Engineer: The target is a bacterial 4-hydroxybenzoyl-CoA thioesterase, with this sequence: MARSITMQQRIEFGDCDPAGIVWFPNYHRWLDAASRNYFIKCGLPPWRQTVVERGIVGTPIVSCNASFVCTASYDDVLTIETCIKEWRRKSFVQRHSVSRTTPGGDVQLVMRADEIRVFAMNDGERLRAIEVPADYIELCS

The starting design is an 85-residue minibinder: SDEYREELKARAEEVAAKIAELEAEATRPESKQFIRMALAHVEGYIALLEQNAGFFNLSNPQNRRIFVEHFEKLLELSEEYARRQ

In silico complex, binder last:
Amino acid sequence: MARSITMQQRIEFGDCDPAGIVWFPNYHRWLDAASRNYFIKCGLPPWRQTVVERGIVGTPIVSCNASFVCTASYDDVLTIETCIKEWRRKSFVQRHSVSRTTPGGDVQLVMRADEIRVFAMNDGERLRAIEVPADYIELCS
Amino acid sequence: SDEYREELKARAEEVAAKIAELEAEATRPESKQFIRMALAHVEGYIALLEQNAGFFNLSNPQNRRIFVEHFEKLLELSEEYARRQ
Repeated sequence: MARSITMQQRIEFGDCDPAGIVWFPNYHRWLDAASRNYFIKCGLPPWRQTVVERGIVGTPIVSCNASFVCTASYDDVLTIETCIKEWRRKSFVQRHSVSRTTPGGDVQLVMRADEIRVFAMNDGERLRAIEVPADYIELCS
Repeated sequence: SDEYREELKARAEEVAAKIAELEAEATRPESKQFIRMALAHVEGYIALLEQNAGFFNLSNPQNRRIFVEHFEKLLELSEEYARRQ
């Protein structure tokens, strides 16, 4: 069974535009944090350690397909559920489902995103995708 | 995909121009401040559309609708603020 890790994020005033709606780039920031949190919770070392130990600098996004259902506002609490949808030889699909809990206690889906990511290694001039480490697949299973 | 992005960008530019006119018309300092912030945010969305940030799948009509609703809400509130005496 694929592991699922949740992370919560309170939306603050500063995360919103003057209409009180989350400024969309903040979703990218929160999903990137959720992606990293997923791997740490599965037992991978943080990227500052993997770069020293194995040359792995992190998991950059190759592409992202996001579908929004509704907006969110300050004082909503986001619950971000993250899992690996699919492992490929040199990439993987990380899925995020983001719901909000309003101050009144209502729960609503806000958006879903499928991110195609790679484990990247610096070869001295550029980042390159590597074969997904089998031990990392095992930890995230 | 490029066609949808350019259509959204054109709508956002139209909205930005209207908000800029409202700032000039507003008399209360707090109204001008709100309208300036609204304009800055619409301009931020234009920049995101120009960069072709792949985060937003614009082939999805729901995503396009939410972008447009956001631009229109900022305009609507700017109109309300500009009317304040």

How does it sit on the target?

Analyst: Every structure and outcome here is a computed prediction, with no binding measured in the laboratory. The binder uses its second and third helices and the loop between them. On the second helix, Phe34, Met37, His41, Tyr45 and Leu48 cover the target's Asp17, Pro18, Trp23, Phe24 and Pro25.

In the binder's loop, Phe55 occupies a largely hydrophobic pocket formed by target Tyr27, His28, Leu31, Cys64, Ala66, Phe68 and Met111, with Phe56 alongside. Binder Asn57, Asn60, Gln62 and Asn63 make hydrogen bonds along the target from Asn65 to Val69. On the third helix, Ile66 and Phe67 meet target Phe24, while His70, Lys73, Leu74 and Leu77 follow the target loop around Ala19.

Engineer: What happens with leucine 48 to phenylalanine, asparagine 57 to histidine, isoleucine 66 to valine and histidine 70 to tyrosine?

Analyst: That mutant ranks far lower than the start, which remains the current lead. Asn57 normally hydrogen-bonds to target Asn65, and Ile66 lies against target Phe24, Phe68 and Cys70. Both interactions could suffer, but the mutant has no reliable placement to show it.

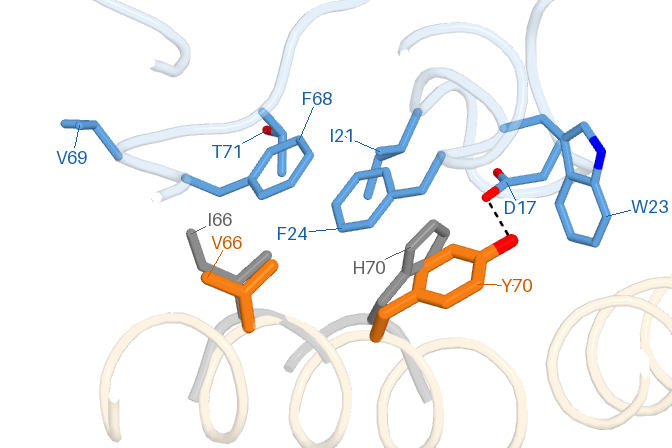
Histidine 70 to tyrosine and isoleucine 66 to valine, with old side chains gray, new ones orange, and target residues including Ile21, Phe24 and Phe68 blue. Throughout, dashed lines are the polar contacts of just the one model drawn; some don't hold up in repeat predictions, and the text doesn't count them.

Engineer: And tyrosine 45 to phenylalanine, asparagine 57 to histidine, isoleucine 66 to leucine and histidine 70 to phenylalanine?

Analyst: Together they are predicted to be very damaging. Tyr45, beside target Trp23 and Phe24, loses its hydroxyl, and His70, beside target Ile21, loses its ring nitrogens. The pose is uncertain, so I cannot single out a cause.

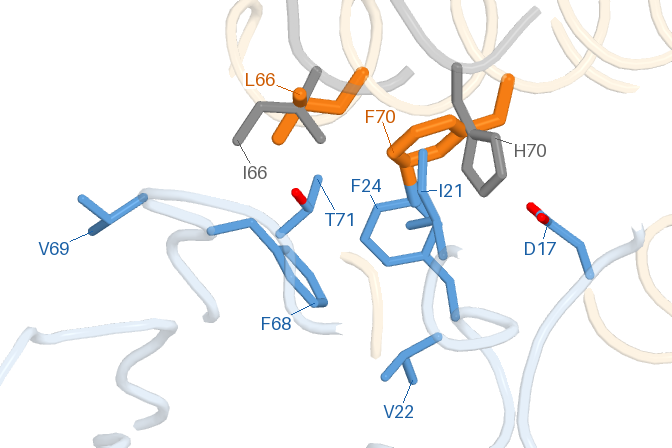
Histidine 70 to phenylalanine and isoleucine 66 to leucine, near target Ile21, Phe24 and Phe68.

Engineer: What about phenylalanine 55 to leucine with isoleucine 66 to valine?

Analyst: It ranks lower. Of the target pocket that surrounds Phe55, leucine reaches only His28. Val66 keeps target Phe24 but loses Phe68 and Cys70. Both side chains shrink, and packing lost without replacement is the likely cost.

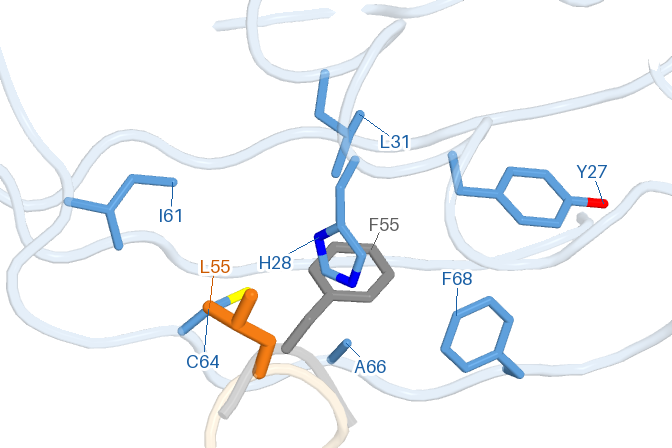
Phenylalanine 55 to leucine, with target Tyr27, His28, Leu31 and Phe68.

Engineer: Suppose we pair phenylalanine 55 to tyrosine with leucine 74 to isoleucine.

Analyst: The pair is predicted to be damaging. Tyr55 gains a hydrogen bond to target Glu115 and a backbone one with Ala66, but loses Tyr27, Leu31, Phe68 and Met111. Ile74 trades target Ala19 for Asp17. The new polar bonds may not repay the lost hydrophobic contact.

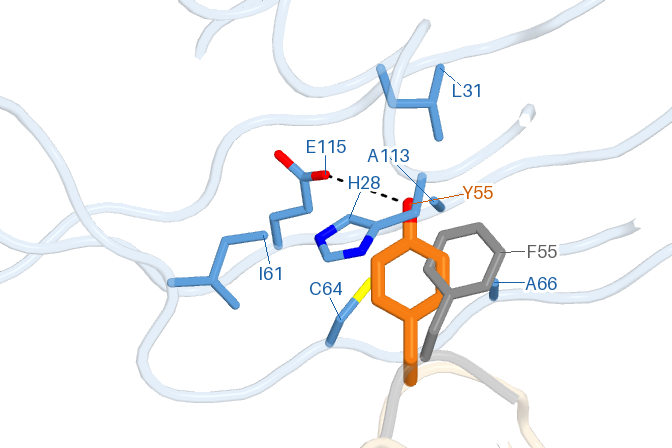
Phenylalanine 55 to tyrosine, among target His28, Cys64, Ala66 and Glu115.

Engineer: How do histidine 41 to arginine, glutamine 62 to aspartate, isoleucine 66 to valine and histidine 70 to alanine fare?

Analyst: This mutant ranks far lower, with no dependable pose. His41's ring, which rests on target Asp17, Pro18 and Trp23, becomes a long charged chain, and the other side chains all shorten. Any of these could contribute.

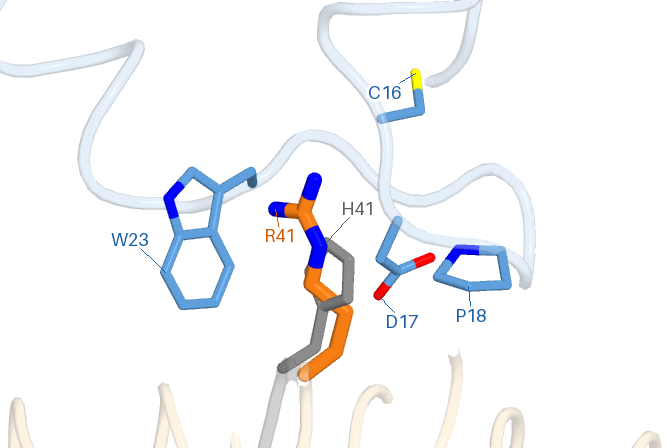
Histidine 41 to arginine, beside target Asp17, Pro18 and Trp23.

Engineer: Take histidine 41 to glycine with isoleucine 66 to phenylalanine.

Analyst: That ranks lower, and its placement is unclear. Glycine removes the ring next to target Trp23 and tends to loosen a helix, while phenylalanine may fit poorly where Ile66 meets target Phe24 and Phe68.

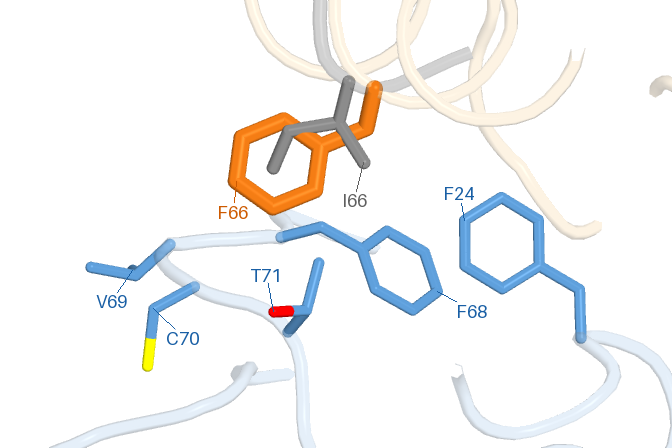
Isoleucine 66 to phenylalanine, near target Phe24, Phe68 and Cys70.

Engineer: And histidine 41 to glutamine with tyrosine 45 to threonine?

Analyst: These are predicted to be severely damaging. The original rings sit a helical turn apart, and both touch target Trp23. Removing them plausibly strips away the surface that tryptophan leans on, though the new contacts cannot be read with confidence.

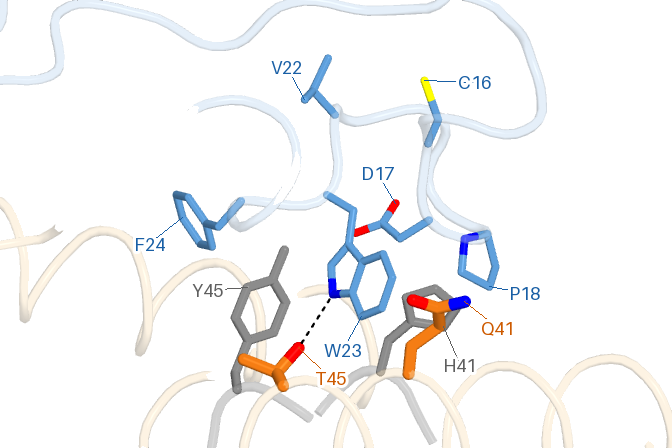
Histidine 41 to glutamine and tyrosine 45 to threonine, with target Pro18, Trp23 and Phe24.

Engineer: What of alanine 38 to leucine, tyrosine 45 to serine, glutamine 62 to aspartate and isoleucine 66 to tryptophan?

Analyst: The mutant ranks far lower and has no convincing pose. Ala38 only grazes target Pro18, but the other positions have clear roles. Serine probably cannot cover target Trp23 and Phe24, aspartate may lose glutamine's hydrogen bond to the target's Val69 backbone, and tryptophan may crowd the space isoleucine fills.

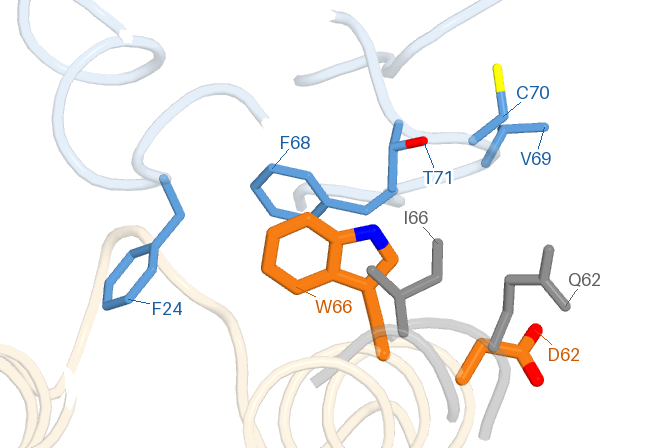
Isoleucine 66 to tryptophan and glutamine 62 to aspartate, near target Phe24, Phe68 and Val69.

Engineer: How about phenylalanine 34 to leucine and asparagine 63 to tyrosine?

Analyst: That combination is predicted to be highly damaging. Asn63 hydrogen-bonds to the backbone of target Ala66 and Phe68, a job suited to a small amide that both donates and accepts. Tyrosine is unlikely to reproduce it. Still, the pose is unresolved, and losing Phe34's ring beside target Pro18 could also matter.

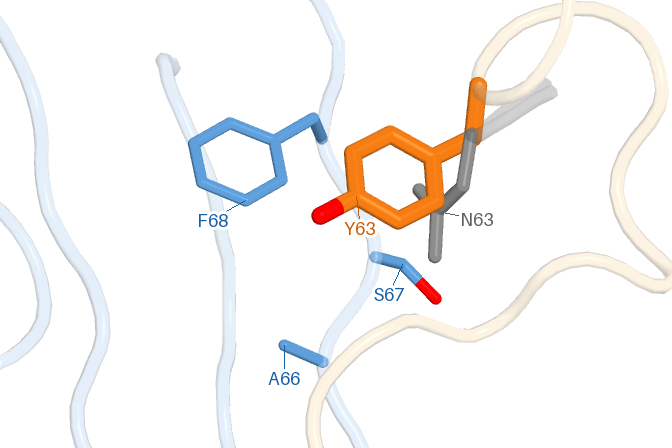
Asparagine 63 to tyrosine, alongside target Ala66, Ser67 and Phe68.

Engineer: Consider glutamate 7 to arginine, methionine 37 to glutamate, glutamate 43 to tyrosine and glycine 44 to serine.

Analyst: It ranks lower. Binder positions 7 and 43 have no lasting target contact before or after. Ser44 picks up target Trp23, but Glu37 hardly reaches Pro18, which methionine covers. A charged group may suit that nonpolar ring poorly, although its effect is not isolated.

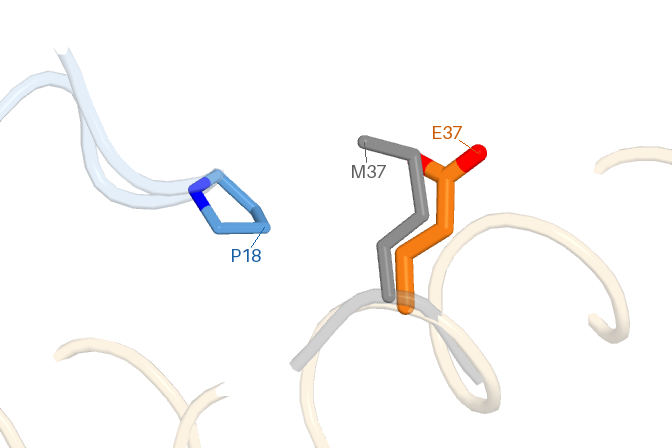
Methionine 37 to glutamate, next to target Pro18.

Engineer: What comes of serine 31 to alanine, isoleucine 66 to valine, phenylalanine 67 to methionine and alanine 82 to leucine?

Analyst: The mutant ranks far lower. Ser31 and Ala82 make no consistent target contact, whereas Ile66 and Phe67 both meet target Phe24. Disturbed packing there is possible, but without a trustworthy pose the size of the drop is unexplained.

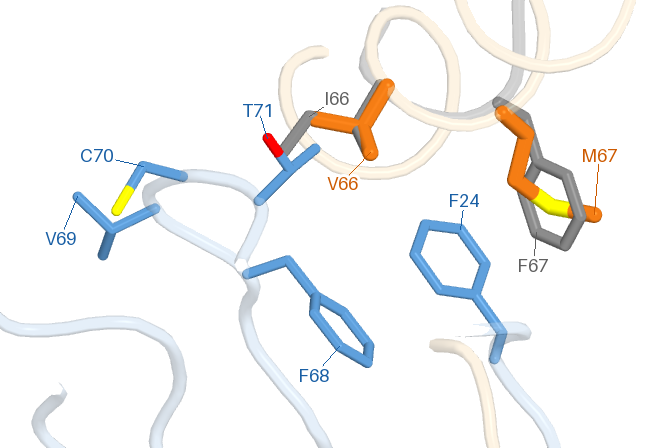
Isoleucine 66 to valine and phenylalanine 67 to methionine, by target Phe24, Phe68 and Cys70.

Engineer: And histidine 41 to lysine plus glutamine 62 to phenylalanine?

Analyst: They are predicted to be very damaging. Lysine offers no flat face to target Pro18 and Trp23, and phenylalanine's side chain cannot hydrogen-bond to target Val69. Either loss might matter, but the placement is too uncertain to tell.

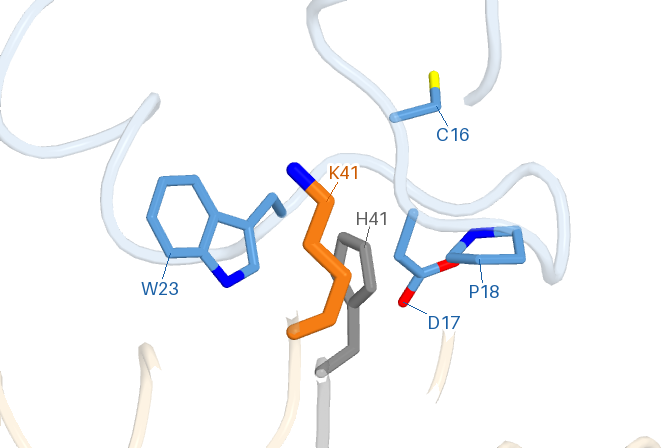
Histidine 41 to lysine, near target Asp17, Pro18 and Trp23.

Engineer: Where do phenylalanine 55 to asparagine, asparagine 57 to leucine, glutamine 62 to glutamate and histidine 70 to phenylalanine leave us?

Analyst: That mutant ranks far lower, so the start is still the current lead. No clear pose emerges. A small polar group replaces the ring in the hydrophobic pocket, and leucine cannot keep the side-chain hydrogen bond to target Asn65, so the loop may lose both kinds of grip.

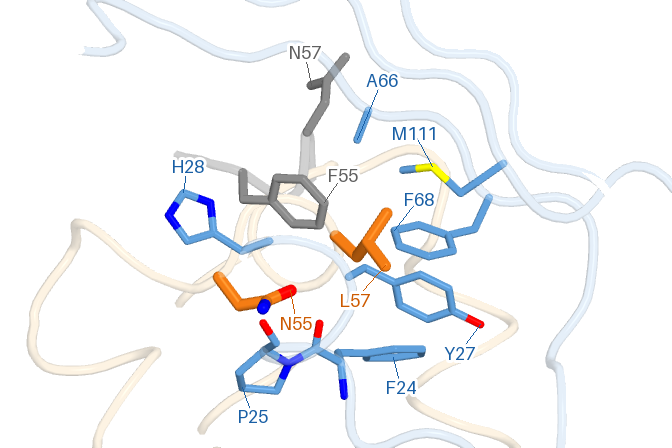
Phenylalanine 55 to asparagine and asparagine 57 to leucine, overlaid on the earlier design's pose near target Tyr27, His28, Ala66 and Phe68.

Engineer: How does phenylalanine 34 to arginine with arginine 65 to phenylalanine do?

Analyst: It ranks lower. Arg34 loses the contact that phenylalanine makes with target Pro18, and binder position 65 has no persistent target contact either way. Lys73 gains target Ile21 and Leu77 gains target Pro18, but Leu74 and Leu77 both leave target Ala19. A charged side chain again seems a poor partner for the proline.

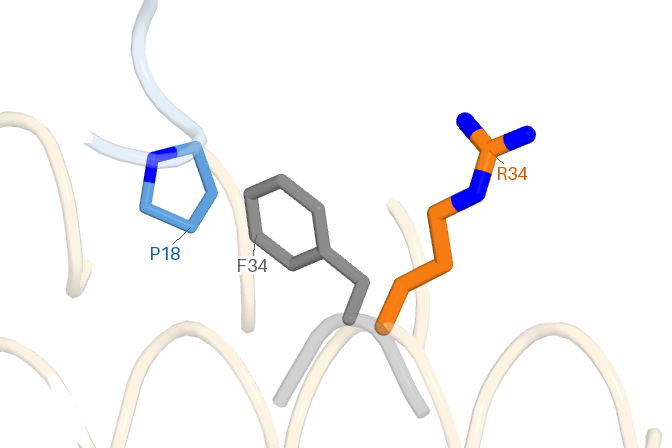
Phenylalanine 34 to arginine, with target Pro18.

Engineer: What about phenylalanine 34 to methionine with histidine 41 to tyrosine?

Analyst: This is predicted to be advantageous, and both changes pass into the current lead. Tyr41 keeps target Asp17, Pro18 and Trp23, while Met34 only brushes Pro18. Elsewhere, His70 gains a hydrogen bond to the backbone of target Val22, Lys73 reaches target Ile21, and Leu74 swaps target Ala19 for Asp17. Phe55 and Asn57 lose their packing against target Ala66 and Asn65, respectively.

Unlike arginine, glycine, glutamine and lysine, tyrosine preserves a ring at position 41, which may suit the proline and tryptophan surfaces. The two changes come together, though, so neither takes sole credit.

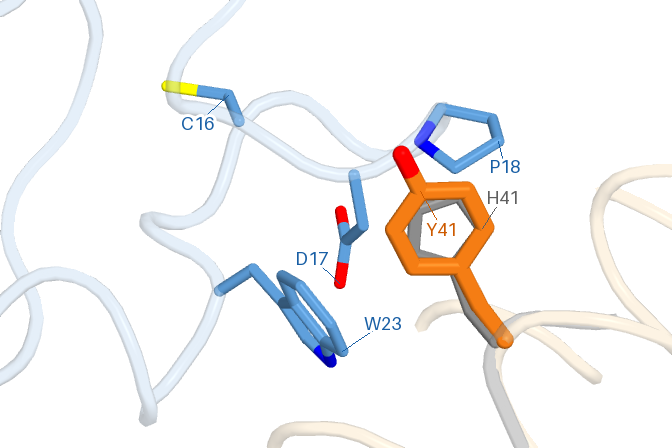
Histidine 41 to tyrosine, beside target Asp17, Pro18 and Trp23.

Engineer: From there, what about aspartate 2 to glycine, phenylalanine 55 to methionine, glutamine 62 to asparagine and phenylalanine 67 to leucine?

Analyst: The mutant ranks higher and becomes the current lead, with all four changes kept. Met55 leaves the pocket for target Phe24, which Leu67 no longer holds. Asn62 gives up the hydrogen bond to target Val69 and only skims Ser67 and Phe68. Binder position 2 has no regular target contact in either form.

In return, Tyr45 hydrogen-bonds to the backbone of target Phe24, and Asn57 bonds to that of target Ala66 while regaining its packing on Asn65. The changed residues mostly lose contact, so the benefit may come from their neighbours settling differently.

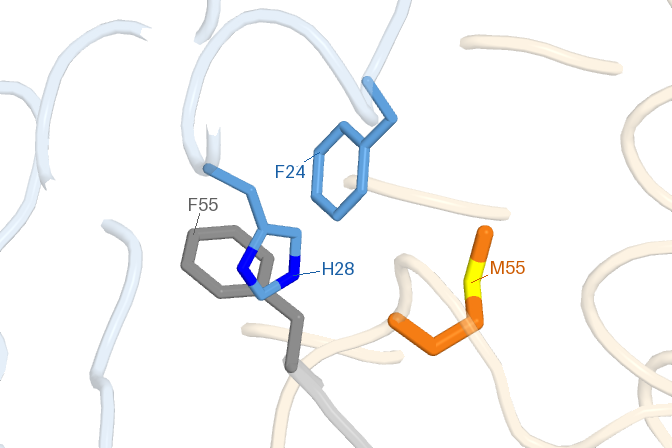
Phenylalanine 55 to methionine, with the old binder overlaid on the new pose near target Phe24 and His28.

Engineer: And asparagine 60 to phenylalanine, asparagine 62 to glutamate, isoleucine 66 to phenylalanine and leucine 77 to phenylalanine?

Analyst: They are predicted to be damaging against the current lead. Phe60 touches target Ser67 without the old hydrogen bond, though Glu62 supplies one. Phe66 loses target Val69, while Phe77 adds target Ala19, Met55 adds target His28 and Glu69 adds target Thr71. However, Asn57 and His70 lose their bonds to the target backbone at Ala66 and Val22, which may outweigh the added packing.

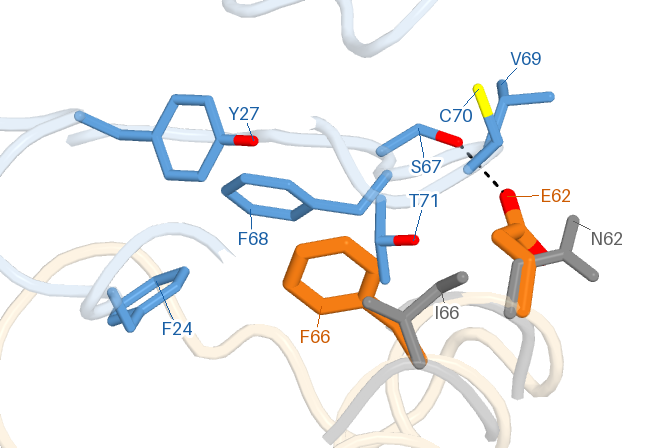
Isoleucine 66 to phenylalanine and asparagine 62 to glutamate, near target Phe24, Ser67, Phe68 and Thr71.

Engineer: Which design is best overall?

Analyst: The one carrying Gly2, Met34, Tyr41, Met55, Asn62 and Leu67: SGEYREELKARAEEVAAKIAELEAEATRPESKQMIRMALAYVEGYIALLEQNAGMFNLSNPNNRRILVEHFEKLLELSEEYARRQ

It ranks far higher than the start, with a confidently predicted interface. Its Phe56 lies against target Phe24, Tyr27, Cys64, Ala66, Phe68 and Met111, covering much of the pocket that Phe55 fills in the starting design.

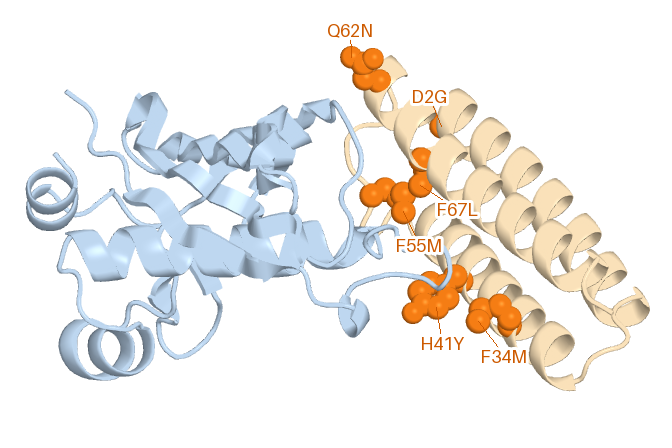
The whole final complex, with the target pale blue, the binder pale orange and side chains that differ from the start as orange spheres.

Engineer: So what does this target want from a binder?

Analyst: The predictions favor aromatic rings at binder positions 41 and 45 over target Trp23, and nonpolar side chains at 34, 37, 74 and 77 around target Pro18. They favor a loop phenylalanine, at 55 or 56, in the hydrophobic pocket, and isoleucine at 66 against target Phe24 and Phe68. Asparagines at 57, 60 and 63 supply hydrogen bonds along the target strand, while Tyr45 and His70 bond to the target backbone at Phe24 and Val22.

They disfavor charges at 34 or 37, losing the ring at 41 or 45, emptying the pocket, and replacing Ile66, His70 or those asparagines. Every mutant combines changes, so each preference for a single position remains an inference.